# Side-chain replacements in a minibinder against hxlR

The target was the HTH-type transcriptional activator hxlR from Weeksellaceae.

Target sequence: MKKNEKKIEDCPIRRTFNVIGSKWRLLIIEIMRDEKKRYGELKRHIPDISEKVLNEELKILVKDGFLNKKSYPEVPPKVEYSLTDKGEKILPIIDSITVFAMEHMLYDDVSTPCINKEI

Starting minibinder sequence: SEIERIERFYEPLVEKVRRMEIADLEAVIRALEAKGGDDPENIADAIERMEWITKLYKRVIMLLREKAEQRVEAVRAQ

Predicted structure:
């Protein structure tokens, strides 16, 4: 159930959580660290995300200014996503999360933090 | 020594990252086999996924080694 999010508190921690509090958004951003990606490339890199959820996450990230969406007039139409300057500022945060997880959050020896299906 | 302690802390983490990488690559291979592992389109998709997995884990190892080096340099600055 979605709420209308028009009122936002001036708490920077909560505002940051709106970006990083998704199971998928940091991974979507990480996949584009070095280059832009088409929709199909993103779906292939995250095989357990549904098309509905991927579309919703991409729409939110574009609306909030973390991604550019560029359409090319080709047949079939080509849509590419890339990080904005604002989106690139999340990459050091992802790096810090990754190091913290490796140092302090290793509970199983078989999982990856990024690509695992459910265990 | 403190430097040896730092190195012994991070070395097993790097080894664990390599095992995580192998596990993810094996999962891609199993998914390819389940779909018909002789289809050129499915093979190309699997290669692309494996290349990205390798890049991801190379970065994780780099980050851990940079952290270890920072800690060693802090000890040496004493």
């Amino acid at each position: 159930m979605k709420k209308n999010e028009k009122k936002i508190e001036d708490c920077p921690i909560r505002r940051t959580f709106n970006v990083i509090g998704s199971k998928w958004r940091l991974l979507i951003i990480e996949i584009m660290r070095d280059e832009k990606k088409r929709y199909g490339e993103l779906k292939r890199h995250i095989p357990d995300i549904s098309e509905k959820v991927l579309n919703e996450e991409l729409k939110i990230l574009v609306k909030d200014g973390f991604l550019n969406k560029k359409s090319y007039p080709e047949v079939p139409p080509k849509v590419e996503y890339s990080l904005t300057d604002k989106g690139e500022k999340i990459l050091p945060i992802i790096d810090s999360i990754t190091v913290f997880a490796m140092e302090h959050m290793l509970y199983d020896d078989v999982s990856t933090p990024c690509i695992n299906k459910e265990i | 020594s403190e430097i040896e302690r730092i190195e012994r802390f991070y070395e097993p983490l790097v080894e664990k990252v390599r095992r995580m990488e192998i596990a993810d690559l094996e999962a891609v291979i199993r998914a390819l086999e389940a779909k018909g592992g002789d289809d050129p389109e499915n093979i190309a998709d699997a290669i692309e996924r494996m290349e990205w997995i390798t890049k991801l884990y190379k970065r994780v190892i780099m980050l851990l080694r940079e952290k270890a080096e920072q800690r060693v340099e802090a000890v040496r600055a004493q």

Every structure and binding effect described here was predicted by computation rather than measured.

## Design 1: L63P

Replacing Leu63 with proline in the binder's second helix was predicted to destabilize the complex severely. The leucine had rested against target Asp95, but the variant could not be placed reliably on the target. Proline lacks the backbone NH that helical hydrogen bonding needs, so it may have distorted the helix as well as removing a contact. The starting sequence remained the best design so far.

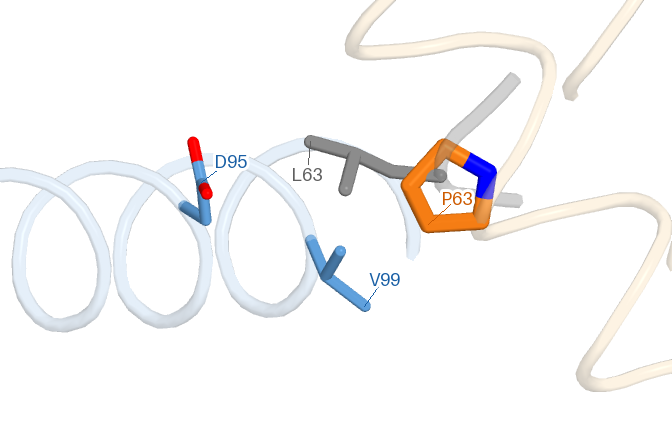
L63P beside target Asp95 and Val99, with the old side chain in gray, the new one in orange and target residues in blue. Dashes in these pictures mark polar contacts in a single prediction; only those that persist from model to model count as bonds in the text.

## Design 2: L13Y

With L13Y in its first helix, the binder ranked far lower, and the replacement was dropped. Leu13 had only grazed target Met102 and Glu103, yet tyrosine left the binding arrangement uncertain. A lightly contacting position can still be short of room, and the large, rigid ring may not have fitted.

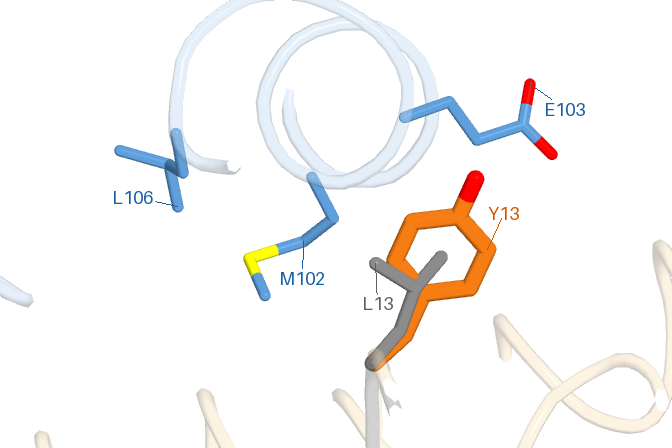
L13Y with target Met102, Glu103 and Leu106.

## Design 3: L64S

L64S, in the second helix, was computed to be strongly unfavorable and was discarded. Binder Leu64 had packed against target Met102, whereas the serine variant had no dependable modelled fit. Methionine offers a nonpolar surface, which a small, polar serine was probably unable to cover.

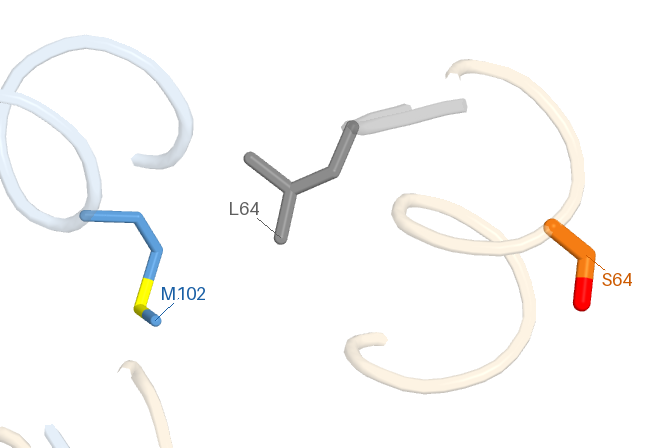
L64S near target Met102, with the variant laid onto the earlier design's pose.

## Design 4: Y57W

The second-helix replacement Y57W ranked about level with the best design so far and was not kept. Binder Tyr57 had brushed target Pro113, while tryptophan lay against Cys114 and Ile115 in the same loop. Binder Met20 also gained packing with target Val110 and Cys114, and binder Asp24 with Cys114. The extra contacts brought no predicted benefit, for reasons they did not reveal.

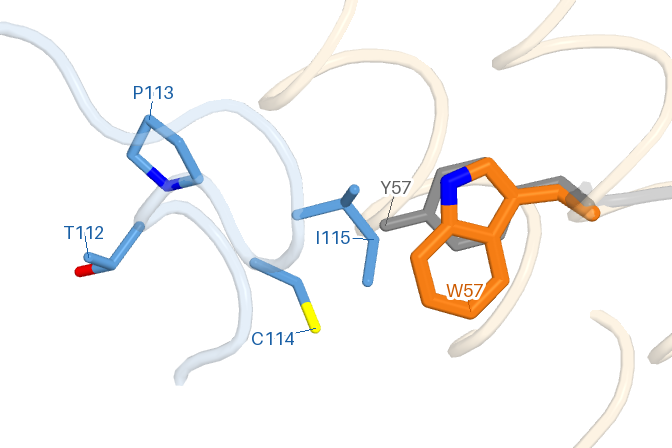
Y57W alongside target Thr112, Pro113, Cys114 and Ile115.

## Design 5: K55G

Exchanging Lys55 for glycine in the binder's second helix was computed to be roughly neutral. Lysine had made only glancing contact with target Asp34, and glycine had no lasting partner. Packing also lapsed between binder Glu48 and target His45, and between binder Arg49 and target Arg44. The lysine apparently contributed little, though it stayed in the sequence.

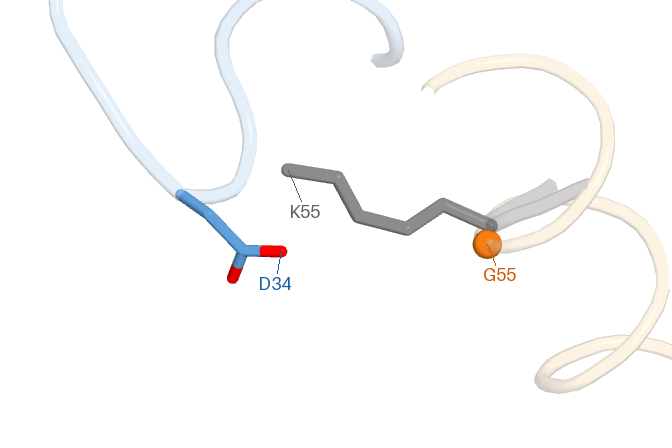
K55G near target Asp34.

## Design 6: L13H

L13H, in the first helix, was predicted to destabilize the complex greatly and was set aside. Where leucine had lightly touched target Met102 and Glu103, histidine formed a hydrogen bond to the Met102 backbone. Meanwhile, binder Lys67 lost its salt bridge to Glu103. Together with L13Y, this suggested that the position suited an aliphatic side chain better than a ring bearing polar atoms.

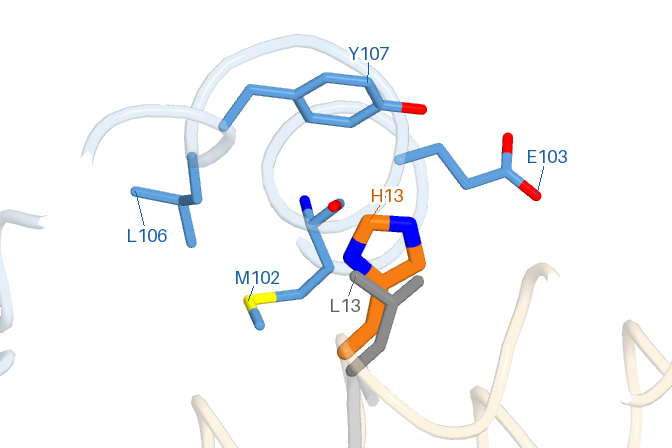
L13H with target Met102, Glu103, Leu106 and Tyr107.

## Design 7: R59Q

The design carrying R59Q in the second helix ranked lower, so arginine stayed. Binder Arg59 had packed against target Arg33, despite their shared positive charge, and formed a salt bridge with target Asp95. Glutamine kept the packing but lost the bridge, and binder Asp24 lost its packing with target Ile115. The attraction to Asp95 seems to have outweighed any repulsion from Arg33.

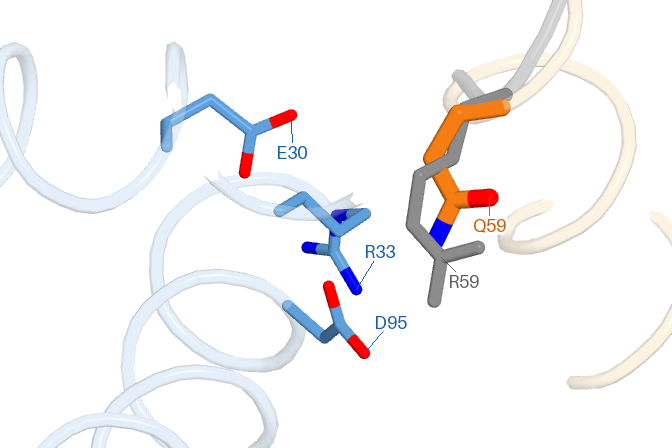
R59Q among target Glu30, Arg33 and Asp95.

## Design 8: Y57L and R59L

Together, the second-helix replacements Y57L and R59L were computed to be highly unfavorable, and neither was retained. Binder Tyr57 had skimmed target Pro113, and binder Arg59 had engaged target Arg33 and Asp95. The variant's placement was too uncertain to assign contacts. Leucine cannot form a salt bridge, which may explain part of the decline, but the two effects could not be separated.

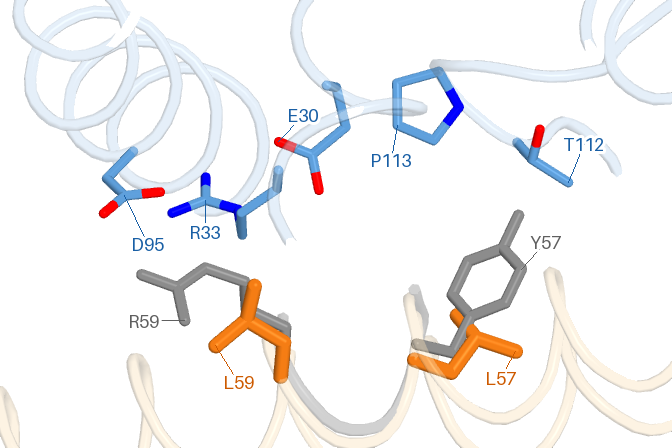
Y57L and R59L laid onto the earlier design's pose, with target Glu30, Arg33, Asp95, Thr112 and Pro113.

## Design 9: M20L

M20L, in the first helix, left the ranking essentially unchanged and was not carried forward. Binder Met20 had leaned on target Met102, while leucine met target Ser111 instead. One packing contact may simply have compensated for the other.

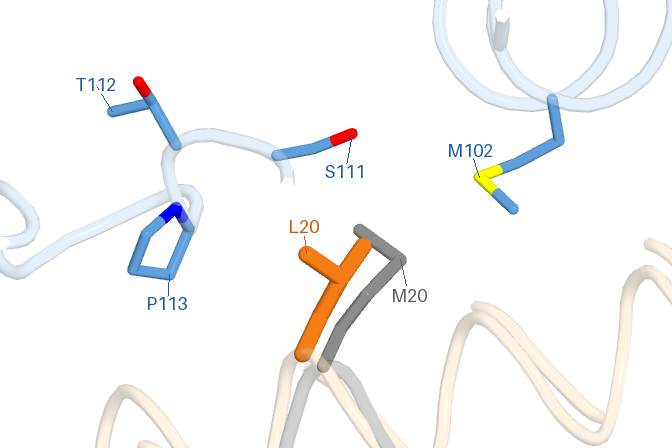
M20L with target Met102, Ser111, Thr112 and Pro113.

## Design 10: D45H

D45H, in the second helix, was predicted to stabilize the complex, making this the best design so far. Binder Asp45 had both packed against target Arg44 and formed a salt bridge with it. Histidine kept only the packing, so the contacts alone did not explain the gain. Its ring may have suited arginine's flat guanidinium group, with binder Glu48 already supplying a negative partner.

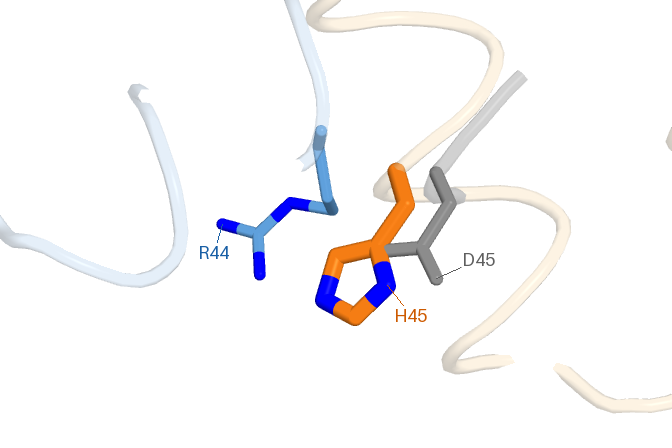
D45H beside target Arg44.

## Design 11: L56Y

Added on top of D45H, the second-helix replacement L56Y ranked higher and was carried forward. Both leucine and tyrosine packed against target Glu30, but binder Trp52, a helical turn away, now made a hydrogen bond to the backbone of target Ile31. The broader ring may have helped settle that neighbor, while its hydroxyl plausibly suited the polar surroundings of Glu30.

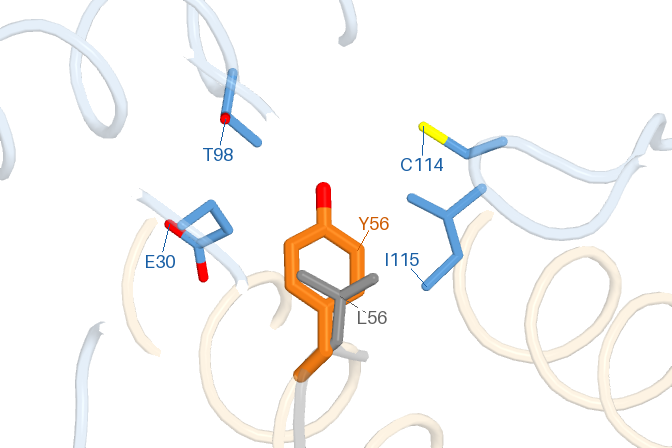
L56Y with target Glu30, Thr98, Cys114 and Ile115.

## Design 12: A31E

A31E, in the first helix, was computed to be about neutral against the best design so far and was left out. Binder Ala31 had just reached target Ile119, and glutamate made similarly faint contact with target Pro47 and Asn116. Binder Asp24 gained a hydrogen bond to Asn116, but such bonds compete with water and may add little.

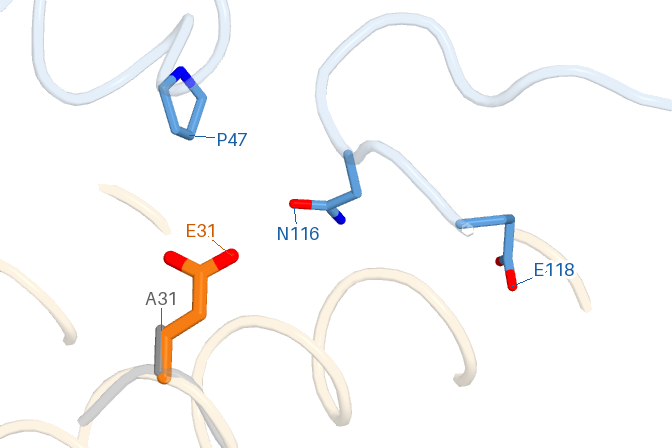
A31E near target Pro47, Asn116 and Glu118.

## Design 13: R49S and K67N

Pairing R49S with K67N, both in the second helix, was predicted to destabilize the complex, and neither was kept. Binder Arg49 had packed against target Arg44 and His45, with hydrogen bonds to the Arg44 backbone and target Asn116. Serine scarcely reached target His45. At binder position 67, asparagine preserved packing with target Val99 but traded the salt bridge to target Glu103 for a hydrogen bond.

Elsewhere, binder Lys35 gained a hydrogen bond to the backbone of target Ile119, binder His45 gained one to target Arg44, and binder Glu48 packed against target Glu41. These apparently did not make up for losing the long, positive side chains, although either replacement, or both, could have been responsible.

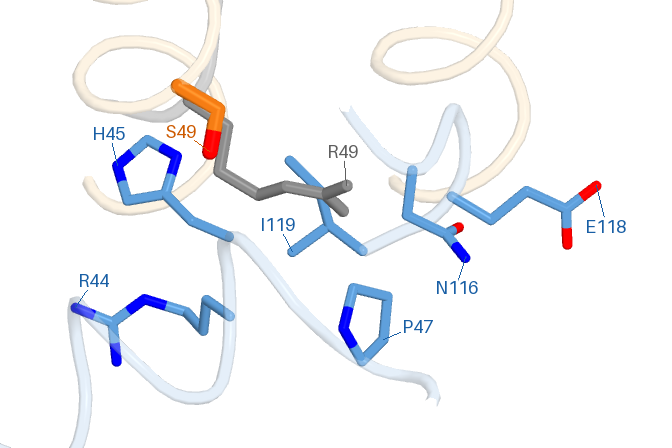
R49S with nearby target residues, including Arg44, His45 and Asn116.

## Design 14: P12A and V17A

The first-helix pair P12A and V17A was computed to be favorable, and both joined the best design so far. Binder position 12 had no persistent target contact before or after, while Val17's packing against target Met102 dwindled to a light touch with alanine. The contacts therefore did not account for the gain. Exchanging proline for helix-friendly alanine may have steadied the helix, but neither replacement was tested alone.

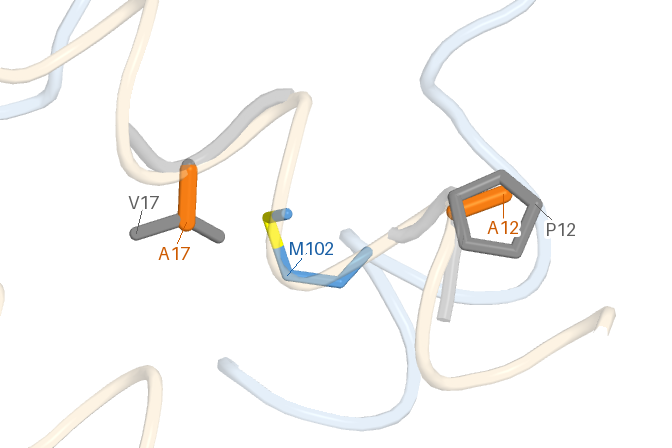
P12A and V17A with target Met102.

## Design 15: L63N

With L63N in the second helix, the binder ranked lower, so Leu63 remained. That leucine had been packing against target Asp95 and Val99. Asparagine still lay against Asp95 and added a hydrogen bond to it, but the Val99 packing disappeared, as did the salt bridge from binder Arg59 to Asp95. The new polar group may have displaced a more valuable interaction while giving up nonpolar contact.

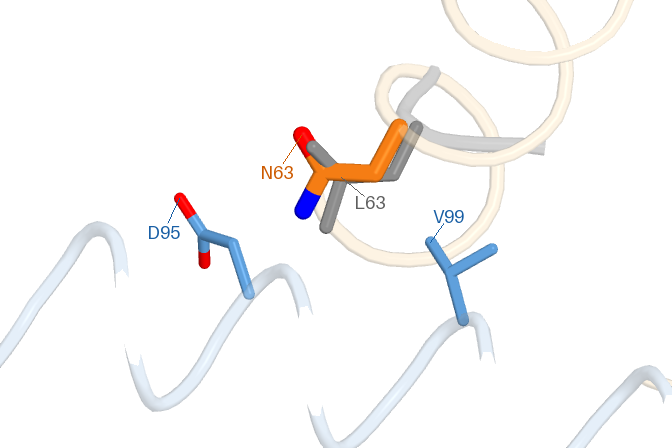
L63N beside target Asp95 and Val99.

## Design 16: W52G

W52G, in the second helix, was computed to be unfavorable and was rejected. Binder Trp52 had nestled among target Glu30, Ile31, His45 and Ile115, with a hydrogen bond to the Ile31 backbone. Glycine retained only a trace of contact with target His45, probably leaving that space unfilled. Binder Arg49 also lost its hydrogen bond to the target Arg44 backbone and its packing with target His45. New packing by binder Glu48 and Leu63, against target His45 and Thr98 respectively, apparently could not compensate.

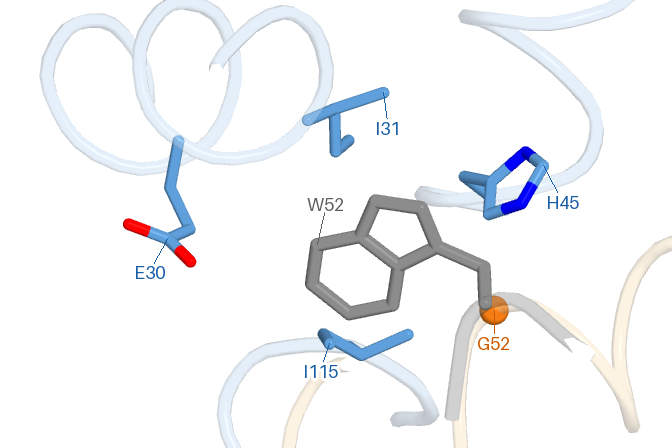
W52G among target Glu30, Ile31, His45 and Ile115.

## The resulting design: P12A, V17A, D45H and L56Y

Design 14 was the best overall. It ranked far higher than the starting minibinder, and its interface was predicted with confidence.

Final sequence: SEIERIERFYEALVEKARRMEIADLEAVIRALEAKGGDDPENIAHAIERMEWITKYYKRVIMLLREKAEQRVEAVRAQ

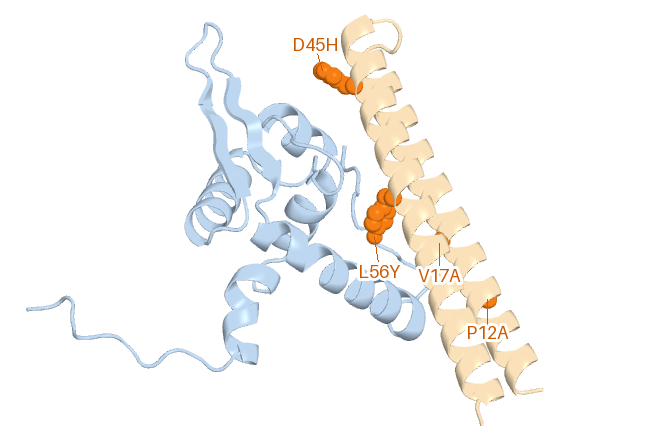
The whole final complex, with the target in pale blue, the binder in pale orange and the side chains changed by P12A, V17A, D45H and L56Y as orange spheres.

## What hxlR wants from a binder

The predictions favored nonpolar packing along the target helix bearing Val99 and Met102, with leucine at binder positions 13, 63 and 64. Around target Glu30 and Ile31, they favored the large aromatic side chains of binder Trp52 and Tyr56.

The preferred charges depended on location. Binder Arg59, bridging to target Asp95, ranked above glutamine, yet histidine ranked above aspartate at binder position 45, opposite target Arg44. Keeping the long, positive Arg49 and Lys67 in the binder was favored, as were alanines at 12 and 17, though each pair was only assessed together.

The predictions argued against proline or asparagine at binder position 63, serine at 64, tyrosine or histidine at 13, and glycine at 52. The single replacements at 20, 31, 55 and 57 made little difference, even when they added contacts with the target's C-terminal loop. A new hydrogen bond was no guarantee of better predicted binding, particularly when established packing or a salt bridge was lost along with it.